Side-chain swaps in a nanobody against an abasic site processing protein

The target is an abasic site processing protein from Flavobacteriaceae.

Target sequence: MCYNTKISREAAEIQIWAAIGFPLASEFKPANQISGFSFPKTPVITNELDEIQLLHWGVFPYNNKERPNLLNARVETLEEKRSFKDICNNRCLIIVDGFYEWKQLGKQKIKHEIGFKNQLFALAGIFSTKENYKSYAIITTEAKGIMRTIHNTKLRMPIAFNSKEKMNDWLHGKNEVGDYDFTYVSDSYQEELFL

Starting nanobody (both chains numbered sequentially): QVQLQESGGGLVQAGGSLRLSCAASGRTSSIYVMGWFRQAPGKEREFVATIEVRGGSTYYTDSVKGRFTISRDNAKNTVYLQMNSLKPDDTAVYYCAAFVEPDDDEDLDDLYSYWGQGTQVTVSS

Backbone model:
């Protein structure tokens, strides 16, 4: 599951990359790590509007209108799950320059930053306007390539796009496999887990 | 089911300190993130701080960075929020939250959250 992303580029660079407007650019602040558990607003392009928006990470569950806490949705069951089936056609792109995952090695977790070297790219998403609350969930799929080695516990990865063609296909309802030939994979040493 | 019990709220003058506690009980083995949120009158609930149960990574909203510290007791399912240099703008009901993954046999798309009843923090000028 993907719970941590990176968007370290300034709003002007994001706007140039997307070649569309960013009306709320002054509200955006870059960050090297964005936790989904803070339910942050991050830059998103939806299939409903040709501009960069700030949407909350975390959609409402079907049975809870008070807590918009669903951060991920599996592509394999997107049309079946009660929380997602009514919004599965609300397609969006989450603008990032990396995401994070932890490899389990015995008692240790080793943090990895994953992405495309020196590039902005997008993660596949779905969005909701339920309860007048604009939000998204990141779409996940079975881990492929190096992600099978990095996310060795759950074997999942976000669907990522490094091509405009695949981004447009997703926005128009095609469930793309995505790009998994990541050109930037770093690791960092992490302290032993507390038990 | 997970149950959360908050304590430590109260009235304090600006510049003062409080320490909030949150004890988790019940089926706690699946908790992987705990945290604090707050809601001021007439405002939406907002994120304050989280701590990952495994690895101990912390994350803070900007307005509390350097003043608040979230920590966890390794031997207990208890998290703390040390609040220093309190400001009147910190006045709110503070809620503890626990985020739980299902068992491996359950749907991984359903992230369950459990919330305490809240504890009032009032900072007078």
């Amino acid at each position: 599951m993907c719970y941590n992303t990176k968007i370290s580029r300034e709003a002007a660079e994001i706007q140039i990359w997307a070649a569309i407007g960013f009306p709320l650019a002054s509200e955006f602040k870059p960050a090297n790590q964005i936790s989904g558990f803070s339910f942050p607003k991050t830059p998103v392009i939806t299939n409903e509007l040709d501009e960069i928006q700030l949407l909350h990470w975390g959609v409402f569950p079907y049975n809870n209108k008070e807590r918009p806490n669903l951060l991920n949705a599996r592509v394999e069951t997107l049309e079946e799950k009660r929380s997602f089936k009514d919004i599965c056609n609300n397609r969006c792109l989450i603008i990032v320059d990396g995401f994070y995952e932890w490899k389990q090695l015995g008692k240790q977790k080793i943090k990895h930053e994953i992405g495309f070297k020196n590039q902005l790219f997008a993660l596949a998403g779905i969005f909701s306007t339920k309860e007048n609350y604009k939000s998204y969930a990141i779409i996940t799929t079975e881990a492929k390539g190096i992600m099978r080695t990095i996310h060795n516990t759950k074997l999942r990865m976000p669907i990522a796009f490094n091509s405009k063609e695949k981004m447009n296909d997703w926005l128009h309802g095609k469930n793309e496999v995505g790009d998994y030939d990541f050109t930037y994979v770093s690791d960092s040493y992490q302290e032993e887990l507390f038990l | 089911q997970v149950q959360l019990q908050e304590s430590g709220g109260g009235l304090v003058q600006a510049g003062g300190s409080l320490r909030l506690s949150c004890a988790a009980s019940g089926r706690t083995s699946s908790i992987y993130v705990m945290g604090w949120f707050r809601q001021a009158p007439g405002k939406e609930r907002e994120f304050v701080a989280t701590i990952e149960v495994r690895g101990g990574s912390t994350y803070y909203t900007d307005s509390v960075k350097g003043r608040f510290t979230i920590s966890r007791d390794n031997a207990k399912n208890t998290v703390y929020l040390q609040m220093n240099s309190l400001k009147p703008d910190d006045t709110a009901v503070y809620y503890c939250a626990a985020f739980v993954e299902p068992d491996d046999d359950e749907d991984l798309d359903d992230l369950y959250s459990y919330w305490g009843q809240g504890t009032q923090v009032t900072v007078s000028s």

Every structure and binding effect described here is predicted, and none has been measured.

1. The first trial makes four swaps in the binder: Y32L, R54Y, E101I and L111M. Y32 rests on target Y3 and F37, and R54 on target K109. E101 grazes target Y3 and K154, and L111 target F37 and L70. The prediction comes out about level, so the starting design remains the running best. I101 now meets target Y3, and M111 settles among target F37, F39, N69 and L71, but positions 32 and 54 disengage as the pose shifts. The gains and losses may cancel.

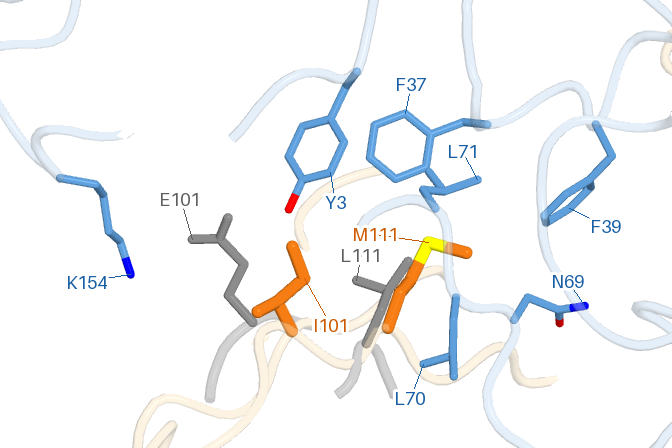
L111M and E101I (old side chains gray, new orange) with target residues in blue, including Y3, F37, F39 and L71. Each close-up shows one of several predicted models, with close polar atoms joined by dashes; a bond that most other predictions lack is treated as absent in the text.

2. D107K and L108F replace an aspartate salt-bridged to target K81 and a leucine lying against target R74. The variant comes out behind in the prediction, and its placement is uncertain. A lysine facing target K81 would plausibly turn attraction into repulsion, though the bulkier F108 may also contribute.

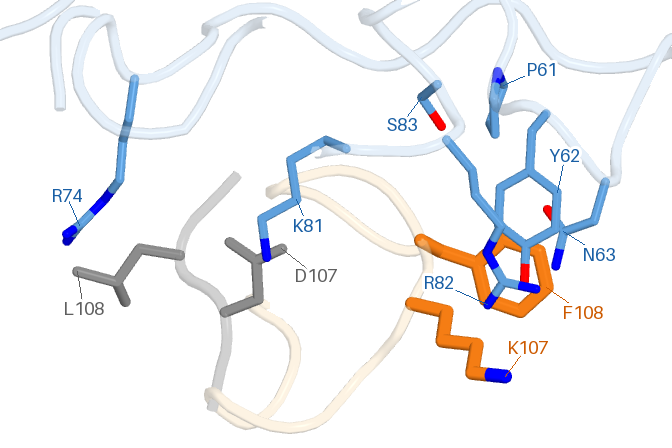
D107K and L108F, laid onto the earlier pose, with target R74, K81 and R82.

3. Next come Y32N, Y59H, E101D and D109V. Y32 and E101 flank target Y3, Y59 brushes target Q33, and D109 touches target A73, R74 and F84 while hydrogen-bonding to target T77. The prediction puts this set behind. In a shifted pose, D101 bonds to target Y3 and K154 and H59 meets target S35, but N32 and V109 make only glancing contact. Losing the aromatic ring and the well-seated aspartate probably outweighs the gains.

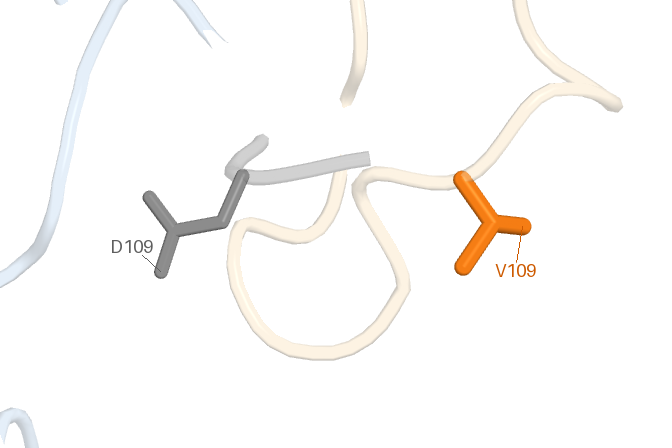
D109V, with the old binder laid onto the new pose.

4. This trial combines Y32K, G55D, D107E and D110E. Y32 lies on target Y3 and F37, D107 pairs with target K81, and G55 and D110 skim target L193 and L70, respectively. The variant comes out ahead in the prediction and becomes the running best. The pose shifts: both glutamates form salt bridges with target K81, D55 hydrogen-bonds to target W102, and K32 stays against target Y3. The longer acids may reach the target lysine more easily, but no single swap can take the credit.

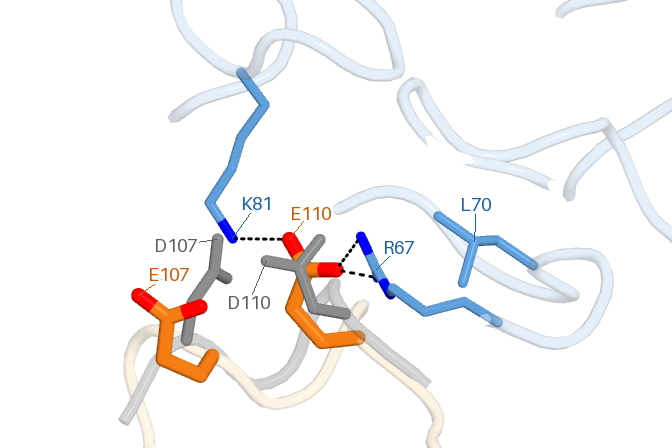
D107E and D110E with target R67, L70 and K81.

5. L108A and E110W alter a leucine touching target M1 and K154 and a glutamate paired with target K81. In the prediction they come out far behind, with no reliable placement. The likely costs are lost nonpolar surface at 108 and a bulky, uncharged ring where a salt bridge stood.

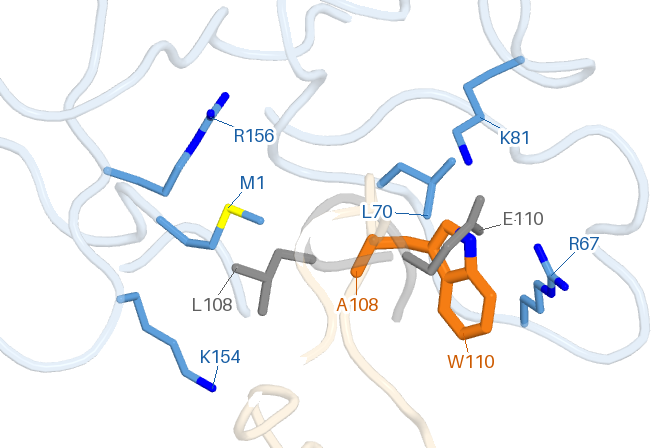
L108A and E110W with target M1, R67, K81 and K154.

6. The swaps are K32Y, R54S, E101D and S113E. K32 and E101 contact target Y3, R54 lies along target W102 and K109, and S113 grazes target R67. This variant comes out far behind in the prediction. Y32 regains target F37, D101 trades target Y3 for a salt bridge with target K154, and E113 meets target R67. However, S54 hardly reaches the target, and binder L108 loses both partners as the pose moves. Those losses seem to matter more.

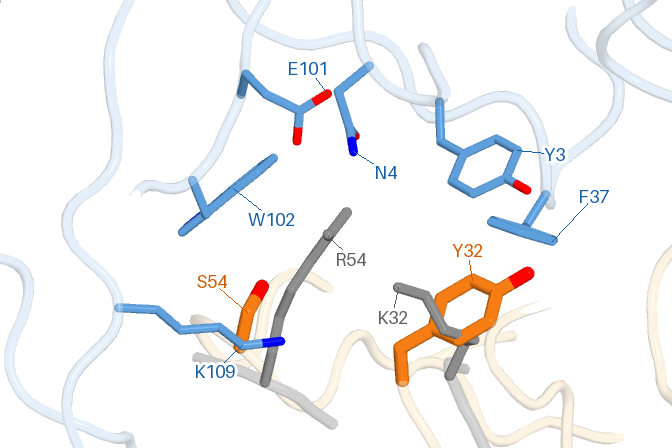
R54S and K32Y with target Y3, F37, W102 and K109.

7. R54N and E101F change the arginine beside target W102 and K109 and the glutamate hydrogen-bonded to target Y3. The prediction leaves the pair far behind and yields no trustworthy pose. A phenylalanine side chain cannot make that hydrogen bond, but this trial alone cannot assign blame.

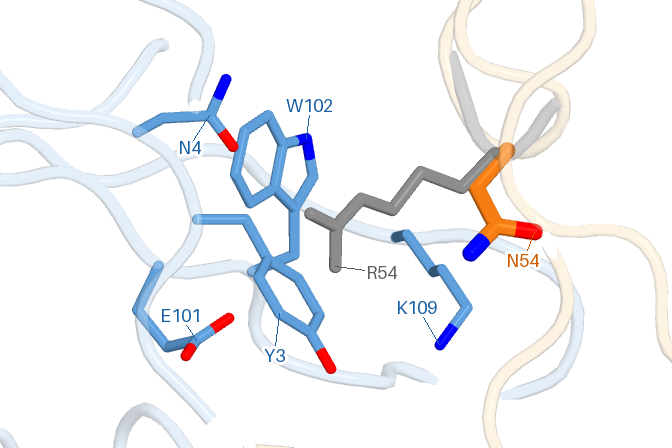
R54N, laid onto the earlier pose, with target W102 and K109.

8. V53W is paired with R54N. V53 has no lasting target contact, while R54 leans on target W102 and K109. This pair comes out ahead in the prediction, and both swaps join the running best. N54 stays against target W102 and hydrogen-bonds to target K109. Nearby, binder E52 bonds to target S35, and binder D55 gains target Q33 and a salt bridge with target K111. A neutral amide may suit this lysine-rich patch better than arginine, while W53 makes no stable contact, so any effect is probably indirect. In hindsight, E101F is the likelier problem in trial 7.

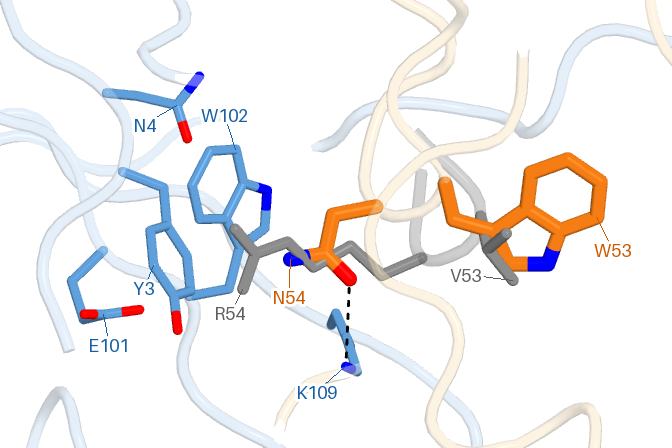
R54N and V53W with target Y3, W102 and K109.

9. D103N and D105G replace aspartates whose backbones hydrogen-bond to target K154 and R74, respectively. The result comes out far behind in the prediction. Both bonds vanish, as does the one from binder E106 to target K81. These side chains may support the shape of the CDR3 loop, or supply useful negative charge near a basic surface.

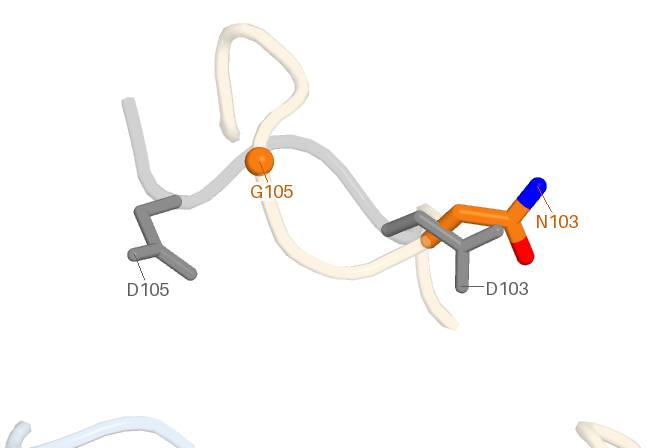
D103N and D105G, with the old binder laid onto the new pose.

10. L108P and S113T follow. L108 touches target M1 and K154, while S113 sits on target P68 and hydrogen-bonds to the backbone of target E66. The prediction places the variant far behind. P108 moves to target R74, T113 loses the hydrogen bond, and binder D105 and E106 lose their backbone bonds. Proline's rigid ring may distort the loop, though threonine could share responsibility.

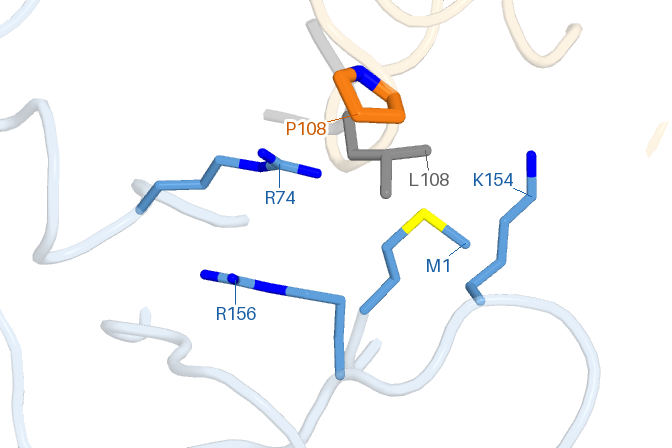
L108P with target M1, R74, K154 and R156.

11. This trial makes D109S and Y112Q. D109 nestles among target A73, R74 and F84 and forms a salt bridge with target K81, whereas Y112 only brushes target R67 and P68. The pair comes out far behind in the prediction. S109 makes just a hydrogen bond to the backbone of target N72, and the pose shifts. Together with trial 3, this suggests that the aspartate anchors the loop.

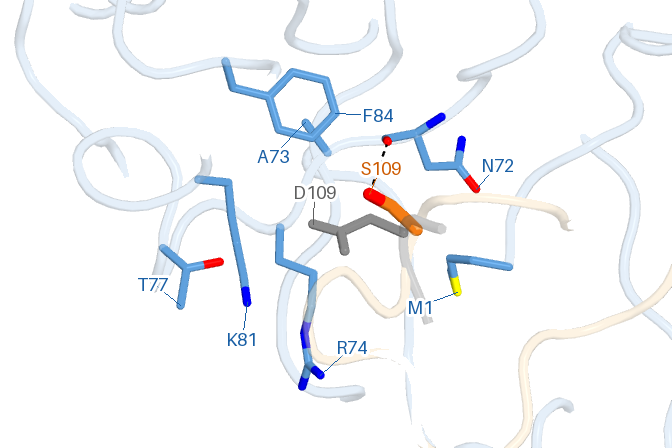
D109S with target N72, A73, R74, K81 and F84.

12. V33I, S57Y, E101P and E106D arrive together. V33 rests on target F37, S57 skims target Q33, E101 bonds to target Y3, and the E106 backbone bonds to target K81. The set comes out far behind in the prediction. Without a dependable pose, contacts cannot explain why, although proline at 101 would remove a hydrogen-bonding side chain and constrain the backbone.

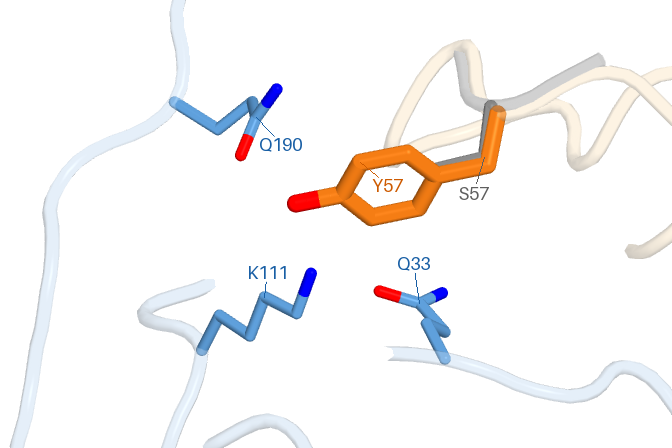
S57Y, laid onto the earlier pose, with target Q33, K111 and Q190.

13. Y59A and E110V change a tyrosine against target S35 and a glutamate bridging target R67 and K81. In the prediction, this variant lands far behind. A59 falls out of contact, and V110 merely grazes target L70. Losing the salt bridges is a plausible cause, alongside the missing ring.

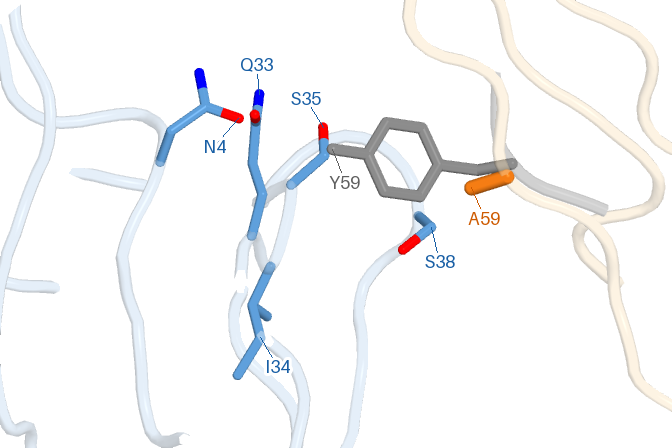
Y59A with target Q33, I34, S35 and S38.

14. Here the swaps are K32Y, N54V, E110D and S113T. K32 touches target Y3 and F37, N54 bonds to target K109, E110 pairs with target R67 and K81, and S113 bonds to target E66. They come out far behind in the prediction. Y32, V54 and T113 preserve the packing, but the latter two lose their hydrogen bonds. D110 bonds to target Y3, L71 and N72 in place of its salt bridges, suggesting that reach matters as well as charge.

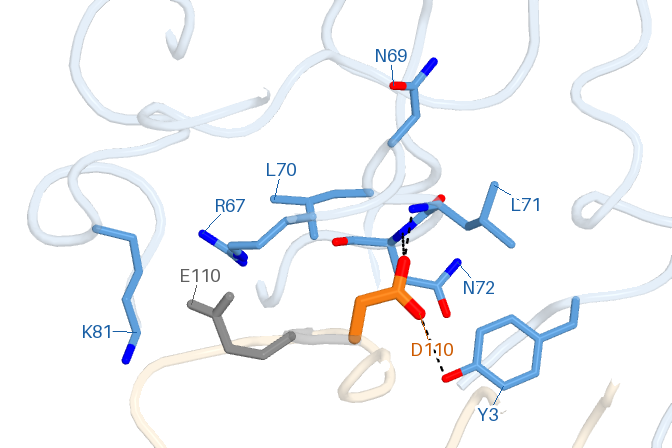
E110D with target Y3, R67, L71, N72 and K81.

15. G56R, Y59I, D103F and E106Y are tried together. G56 brushes target L193, Y59 meets target S35, and the D103 and E106 backbones bond to target K154 and K81. The prediction has this set far behind. I59 touches target Q33 and S35, but R56 finds no partner and both backbone bonds disappear. Removing two acids and adding an arginine probably suits this basic surface poorly.

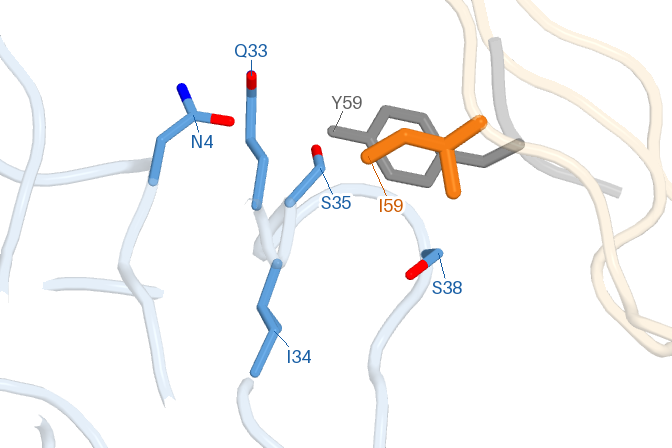
Y59I with target Q33, I34, S35 and S38.

The overall best is the design from trial 8, carrying Y32K, V53W, R54N, G55D, D107E and D110E. It comes out far ahead of the start in the prediction, with a confidently modelled interface.

Final nanobody: QVQLQESGGGLVQAGGSLRLSCAASGRTSSIKVMGWFRQAPGKEREFVATIEWNDGSTYYTDSVKGRFTISRDNAKNTVYLQMNSLKPDDTAVYYCAAFVEPDDDEELDELYSYWGQGTQVTVSS

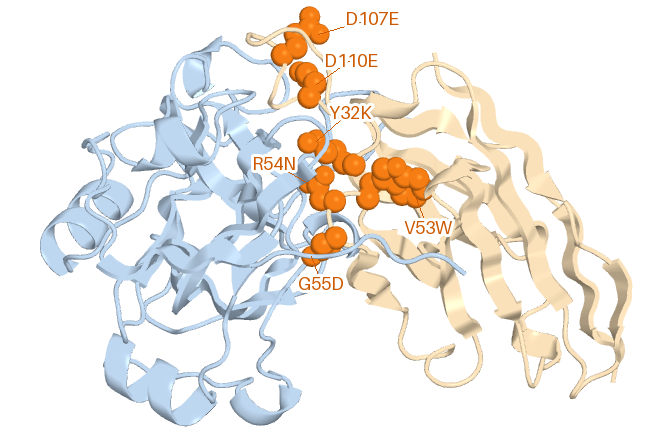
The final complex, with the target pale blue, the binder pale orange and side chains that differ from the start as orange spheres.

The predictions favor an acidic CDR3 facing the target's R67, R74, K81 and K154. In the binder, that means aspartate at 109, the longer glutamate at 110, and glutamate at 101 to hydrogen-bond with target Y3. They also favor keeping binder D103, D105 and E106, whose backbones engage the target, along with leucine at 108 and serine at 113.

In CDR2, they favor a neutral polar side chain at 54 and an acid at 55, facing target W102, K109 and K111. Binder K32, V33, F99 and L111 supply packing around target F37.

The changes to avoid appear to be removing or reversing CDR3's negative charges, putting proline in that loop, and giving up hydrogen bonds for nonpolar contact. Every trial changes several residues, so each single-position preference remains an inference.